# Replacements in a nanobody designed against lysozyme

Target, lysozyme: MADAGMDVLRLAGEVLRDTDDAAAAAHRFEALASWVFNLGATNLSSSTMLKRIKEKRWEDAAREMLRWDKATVDGVKKTLPGLTKRRQSEAHYFLTGEVVIF

Starting nanobody, numbered sequentially along the chain: EVQLVESGGGLVQAGGSLRLSCAASGSISNLIAMGWYRQAPGKQRVVVASITRGGLTIYSNSVKGRFTISRDNAKNTVYLQMNSLKPEDTAVYYCWLKLGGRRNYWGQGTQVTVSS

Co-folded model of the target and the binder:
């Protein structure tokens, strides 16, 4: 998580800190760190999700977070239920600050 | 100060449908999300569905495709349309409201019982 957190700060730190809502900044950062830990900084850096984050379109960013629930299994890209659950919890925490397991 | 009033629960046969409603009243400011949780006998309360201020819906996997959450912005009311009900959906369903400033509100709960 520490390395993922540093990647989030490098890629999105300026926009995340540019707010008067310290609690929102904190749970947005934490959700992104969880996402990056699982999916990697390269995926964040090239994502539509990061574009929405930089525009402060938080709902749209969360919608993009939810899309990242697939993995390649035997050469085929498939939705994995465990990834879907993780993305749902991350997106919910990103927007609300509530830890919820879907 | 916010109050949540749930309605629409009851007894239904498996395969049936119910529609839950929850009206929020009082000082609603900085709305973040509304949603539904449920608690089955002997189990902990778990999320069923949530809908954010901007309309993003998130469902638990156990209800995805069968339940639909929606909101009437003008009335501060959230709905849960429950189709294809199963005995495992039997629970007390609670309305939930999240406002800014770390404020959470819960309804009193409405019983849903699905008989086989």
């Amino acid at each position: 998580m520490a390395d993922a957190g540093m990647d989030v700060l490098r890629l999105a730190g300026e926009v995340l800190r540019d707010t008067d809502d310290a609690a929102a900044a904190a749970h947005r950062f934490e959700a992104l760190a969880s996402w990056v830990f699982n999916l990697g900084a390269t995926n964040l850096s090239s994502s539509t999700m990061l574009k929405r984050i930089k525009e402060k379109r938080w709902e749209d960013a969360a919608r993009e977070m939810l899309r990242w629930d697939k993995a390649t299994v035997d050469g085929v890209k498939k939705t994995l239920p465990g990834l879907t659950k993780r993305r749902q919890s991350e997106a919910h925490y990103f927007l609300t600050g509530e830890v919820v397991i879907f | 100060e916010v109050q949540l009033v749930e309605s629409g629960g009851g007894l239904v046969q498996a395969g049936g449908s119910l529609r839950l409603s929850c009206a929020a009243s009082g000082s609603i400011s900085n709305l973040i999300a509304m949603g539904w949780y449920r608690q089955a006998p002997g189990k902990q309360r778990v999320v069923v569905a949530s809908i954010t201020r901007g309309g993003l819906t998130i469902y638990s996997n156990s209800v995805k495709g069968r339940f639909t959450i929606s909101r009437d912005n003008a009335k501060n009311t959230v709905y849960l349309q429950m189709n294809s009900l199963k005995p495992e959906d039997t629970a007390v369903y609670y309305c939930w409201l999240k406002l800014g400033g770390r404020r959470n509100y819960w309804g009193q709960g409405t019983q849903v019982t699905v008989s086989s």

All structures here were computed rather than measured, and every verdict on binding is a prediction drawn from a modelled interface.

## 1. G101R

The binder's Gly101, in CDR3, had no lasting contact with the target. Relative to the starting design, the predicted affinity of G101R was neither raised nor lowered, so it was not kept. The arginine lay against target Ala23, but contacts elsewhere with target His92 and Glu98 disappeared, perhaps offsetting any gain.

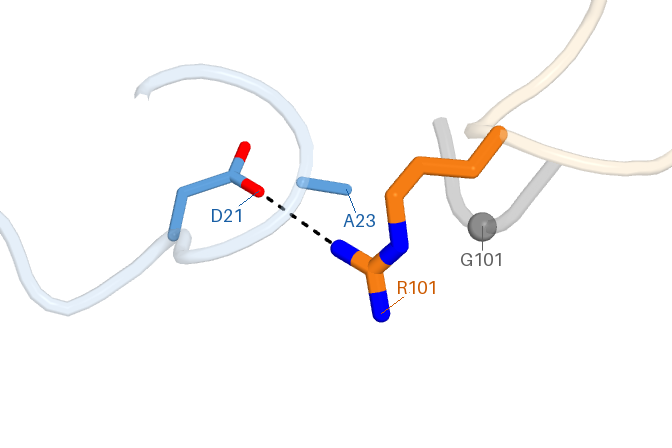
G101R near target Asp21 and Ala23, with the old side chain gray, the new one orange and the target's residues blue. Each close-up shows one of several predicted models, with close polar atoms joined by dashes; the text counts only contacts that most of the models share.

## 2. N104T

The binder's Asn104, in CDR3, hydrogen-bonded to target Glu98. There was reason to expect that N104T made binding weaker, and it was dropped. The mutant could not be placed reliably on the target, leaving no contacts to explain the decline.

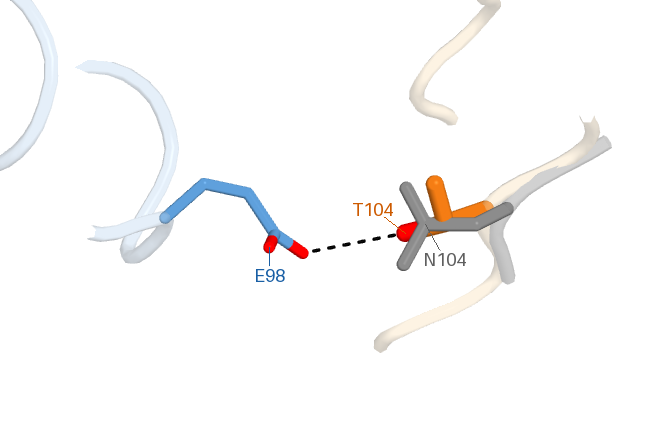
N104T beside target Glu98.

## 3. A33M and G101R

The binder's Ala33, in CDR1, only grazed target Thr96, and Gly101 had no regular partner. Owing to these replacements, the modelled complex strengthened, and the mutant became the best design so far. Met33 rested on the target's helical His92, Leu95 and Thr96, while Arg101 formed a salt bridge with target Asp20. Since G101R alone had made little difference, the long, nonpolar methionine probably contributed most, covering surface that alanine could not reach.

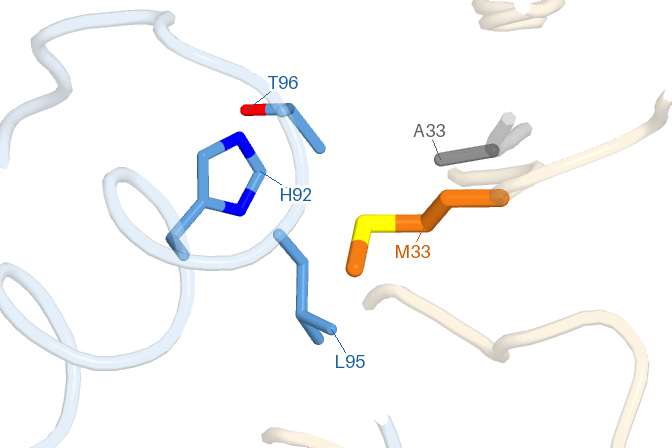
A33M with target His92, Leu95 and Thr96.

## 4. R101K

The binder's Arg101 formed a salt bridge with Asp20, in a target loop. With R101K, the verdict was that predicted binding stayed about the same, and arginine was retained. Lysine kept the positive charge but only brushed target Asp20 and Asp21, suggesting that the bridge itself added little.

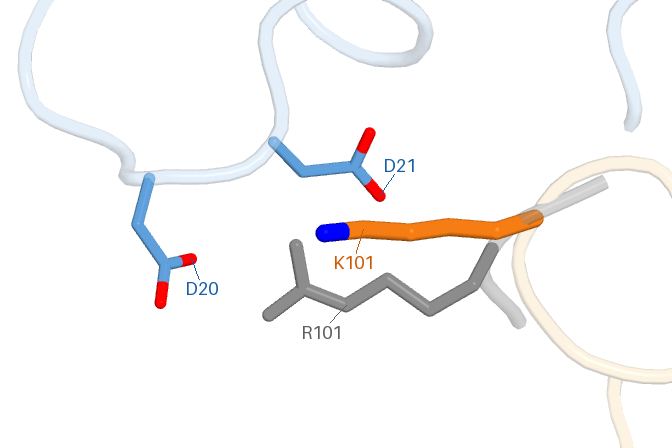
R101K near target Asp20 and Asp21.

## 5. L56N

The binder's Leu56, in CDR2, nestled against Ala62, Arg63 and Leu66 on a target helix. According to the prediction, L56N made the binder far worse at holding the target, and leucine stayed. No trustworthy bound arrangement emerged. Asparagine is close to leucine in size but polar, so this patch probably needed a hydrophobic partner.

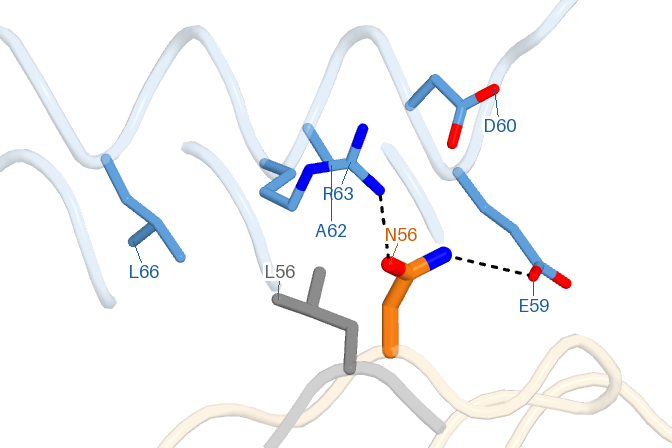
L56N with target Glu59, Asp60, Ala62, Arg63 and Leu66.

## 6. Y59F and R101P

The binder's Tyr59, in CDR2, hydrogen-bonded through its backbone to target Gln88, and Arg101 paired with target Asp20. As for the double mutant, it was predicted to bind more loosely and was set aside. Phe59 preserved the backbone bond, whereas Pro101 had no lasting partner. Proline may have constrained the loop, but the two effects could not be separated.

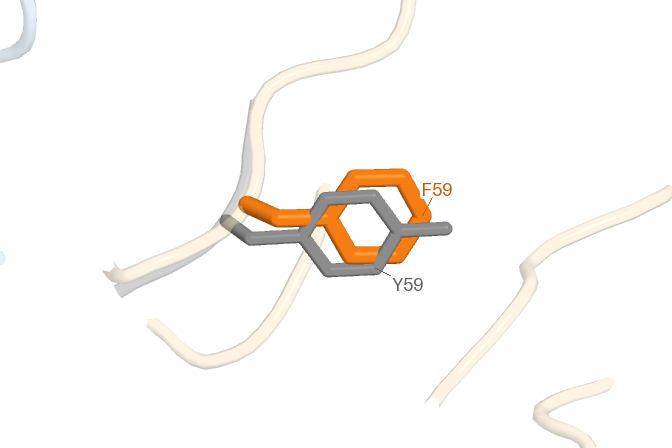
Y59F, with no target residue close enough to draw.

## 7. R53P

The binder's Arg53, in CDR2, made only glancing contact with target Glu59. Compared with the best design so far, R53P lowered the predicted affinity and was discarded. Proline still skimmed Glu59, but binder Ile58 lost touch with target Leu66. A stiffened loop, or the loss of positive charge near the glutamate, may have been responsible.

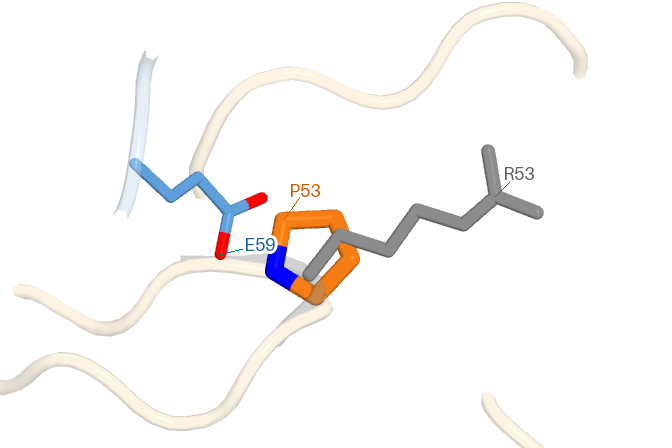
R53P near target Glu59.

## 8. R102M

The binder's Arg102, in CDR3, just reached target Ala23. R102M was expected to make binding weaker, so arginine remained. Methionine found no stable partner, and binder Arg101 settled against Ala23 instead. These small shifts did not explain the result, although positive charge might have suited the nearby acidic target loop.

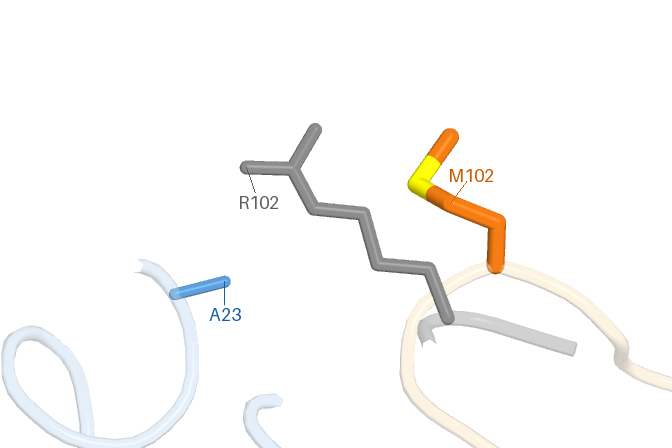
R102M near target Ala23.

## 9. W96F

The binder's Trp96, in CDR3, leaned on target His92. With W96F, the computed complex strengthened, and the replacement was carried forward. Phenylalanine kept the His92 contact. Binder Ile32 now met target Leu95 and binder Ser60 met target Phe102, while some contacts with target Val100 and Ile101 lapsed. The smaller aromatic ring may have let the surfaces settle together more comfortably.

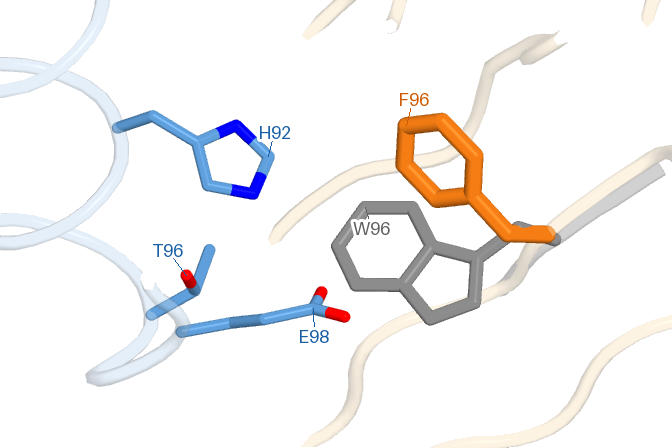
W96F with target His92, Thr96 and Glu98.

## 10. I32T and L56N

The binder's Ile32, in CDR1, touched target Leu95, and Leu56 covered target Ala62, Arg63 and Leu66. This mutant, it turned out, was predicted to bind far worse, and neither replacement was kept. Its position on the target was uncertain. L56N alone had done similar damage, so little could be learned about Thr32.

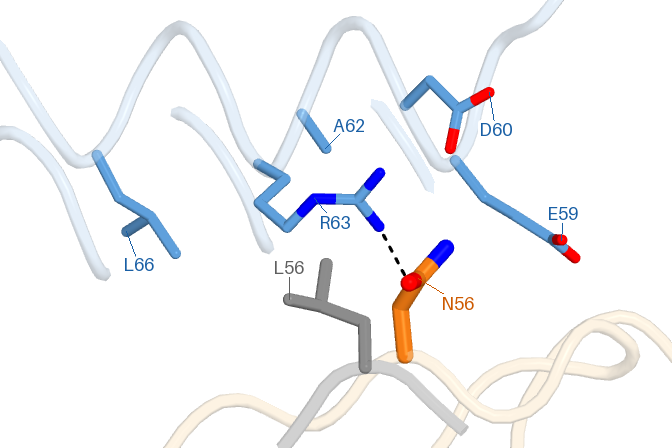
L56N, one of this mutant's replacements, with target Glu59, Asp60, Ala62, Arg63 and Leu66.

## 11. G55Y

The binder's Gly55, in CDR2, lay at the fringe of target Glu59. The prediction was that G55Y made the binder worse at holding the target, and glycine stayed. Despite its bulk, tyrosine gained no real contact. The turn may have depended on backbone angles that glycine adopts most easily.

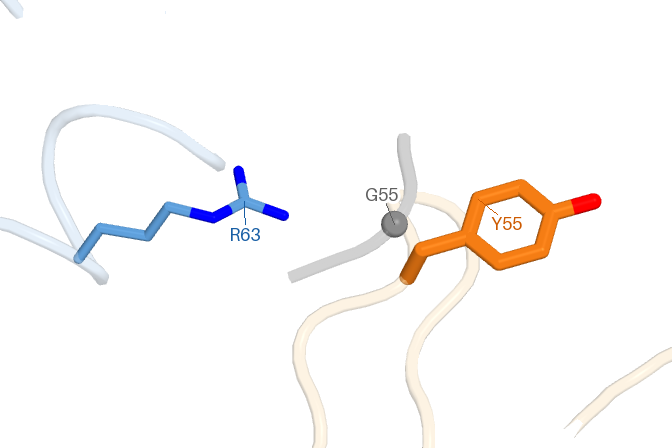
G55Y near target Arg63.

## 12. I58N

The binder's Ile58, in CDR2, sat against target Leu66, Gln88 and Phe102. The I58N mutant was predicted to bind much more loosely than the best design so far and was dropped. Asparagine hydrogen-bonded to Gln88 and still touched Phe102, but left Leu66. Binder Val46 and Val47 also lost their hold on target Ile101. A new hydrogen bond apparently could not make up for lost hydrophobic packing.

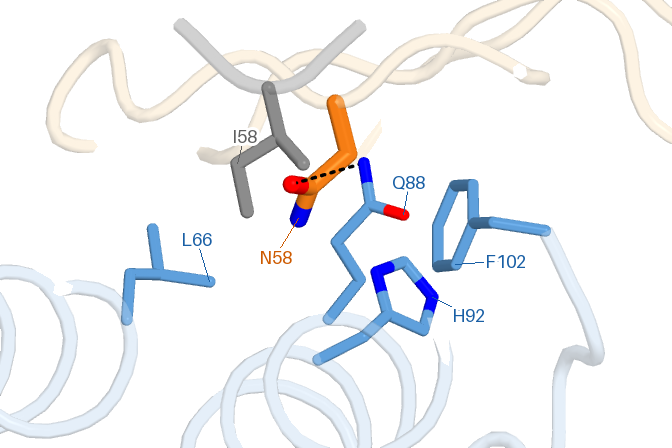
I58N with target Leu66, Gln88, His92 and Phe102.

## 13. G100E and N104P

At this stage, neither Gly100 nor Asn104 in the binder's CDR3 held a persistent target contact. Together, G100E and N104P raised the predicted affinity, and both were carried forward. Pro104 lay against target Glu98, and binder Tyr37 regained target Val100, although binder Lys98 lost its salt bridge to Glu98. Glu100 found no partner. The loop may have taken a better shape, but neither replacement could be credited alone.

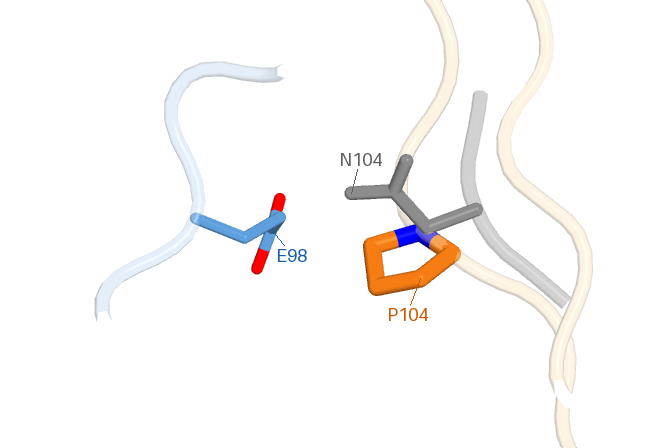
N104P beside target Glu98.

## 14. Y59V

The binder's Tyr59 still bonded to target Gln88 through its backbone. There was reason to expect stronger binding from Y59V, and this mutant became the best design so far. Valine made the same bond, so the contacts did not explain the gain. Its branched side chain favors extended backbones and may have steadied this strand.

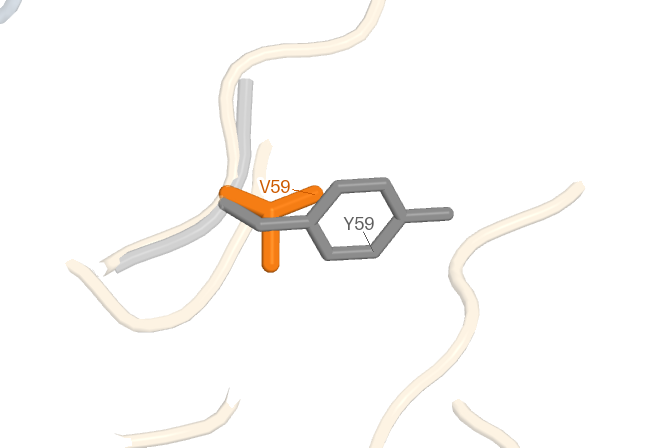
Y59V, with no target residue near enough to show.

## 15. M33Q and R101H

The binder's Met33 covered target His92, Leu95 and Thr96, while Arg101 now formed salt bridges with target Asp20 and Asp21. Owing to M33Q and R101H, the modelled complex weakened greatly, and both were discarded. Gln33 retained only Thr96, and His101 touched the aspartates without bridging to them. Since lysine had been tolerated at 101 without a bridge, the polar glutamine was the likelier cause, though it was not tested alone.

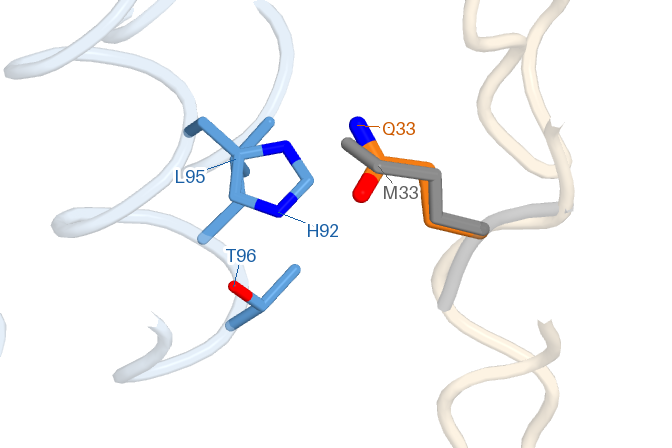
M33Q with target His92, Leu95 and Thr96.

## 16. P104A

The binder's Pro104 rested against target Glu98. For P104A, the upshot was about the same predicted binding, and proline was retained. Alanine made the same contact, suggesting that a compact, nonpolar side chain sufficed and the proline ring was not essential.

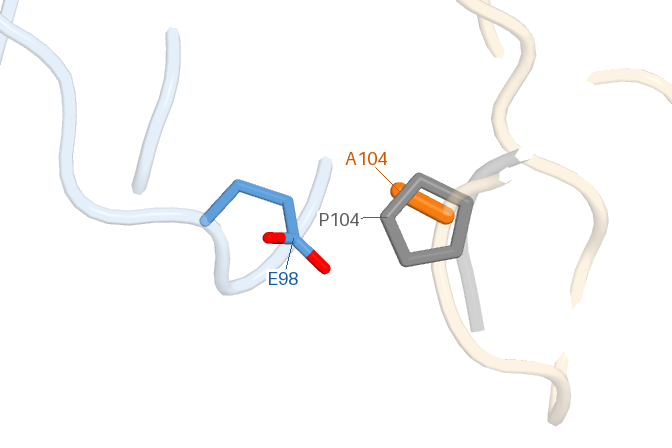
P104A beside target Glu98.

## 17. F96L and P104Y

The binder's Phe96 met target His92, and Pro104 met target Glu98. According to the prediction, these replacements left the binder far worse at holding the target, and neither was kept. Leu96 lost His92 and only grazed Glu98, while Tyr104 had no dependable contact. Despite new hydrogen bonds elsewhere, framework contacts with target Val100 and Ile101 were lost. Removing the ring at 96, adding bulk at 104, or both may have shifted the binder.

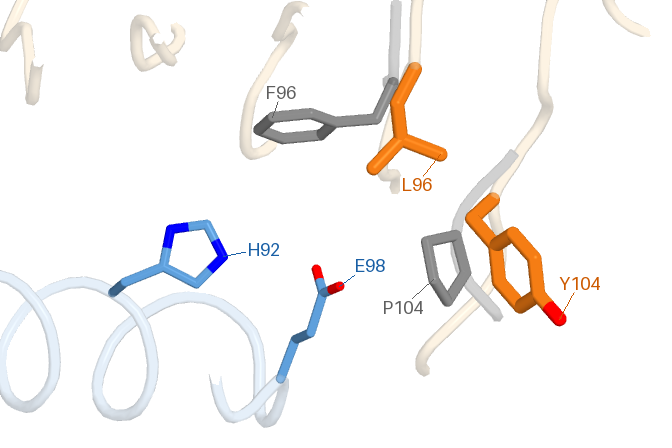
F96L and P104Y with target His92 and Glu98.

## 18. V59F

The binder's Val59 held the backbone hydrogen bond to target Gln88. Turning to V59F, the mutant was predicted to bind more loosely, and valine stayed. The bond survived, so the contacts again offered no explanation. Valine had now outperformed both aromatic residues, consistent with an effect on the binder's own strand.

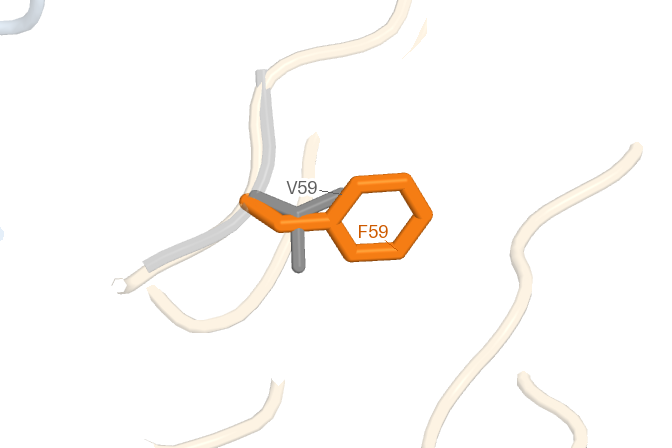
V59F, with no target residue within drawing range.

## What this target wants from a binder

The best design overall was mutant 14, carrying A33M, Y59V, W96F, G100E, G101R and N104P. Its modelled interface was a confident one, and it was predicted to bind far better than the starting nanobody.

Final sequence: EVQLVESGGGLVQAGGSLRLSCAASGSISNLIMMGWYRQAPGKQRVVVASITRGGLTIVSNSVKGRFTISRDNAKNTVYLQMNSLKPEDTAVYYCFLKLERRRPYWGQGTQVTVSS

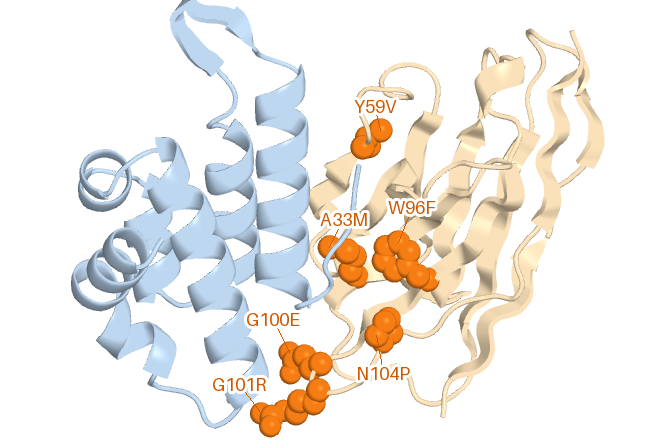
The whole final complex, with the target pale blue, the binder pale orange and side chains that differ from the start as orange spheres.

The predictions favored nonpolar coverage of the target's helices. Binder Leu56 covered target Ala62, Arg63 and Leu66, and binder Ile58 joined target Leu66, Gln88 and Phe102. Methionine at binder position 33 appeared to suit target His92, Leu95 and Thr96, with phenylalanine preferred over tryptophan at binder position 96.

Around this core, the binder's framework Tyr37, Val46 and Val47 held the target's tail from Val100 to Phe102, and binder Thr52 and Gly54 hydrogen-bonded to target Glu59. Elsewhere in the binder, the predictions favored valine at 59, glycine at 55, arginines at 53 and 102, and proline or alanine at 104. Either arginine or lysine served at 101.

Above all, the predictions argued against polar replacements at binder positions 56 and 58, and probably 33, even when a new hydrogen bond formed. They also disfavored proline at 53, threonine at 104, and aromatic bulk at 55 or 59.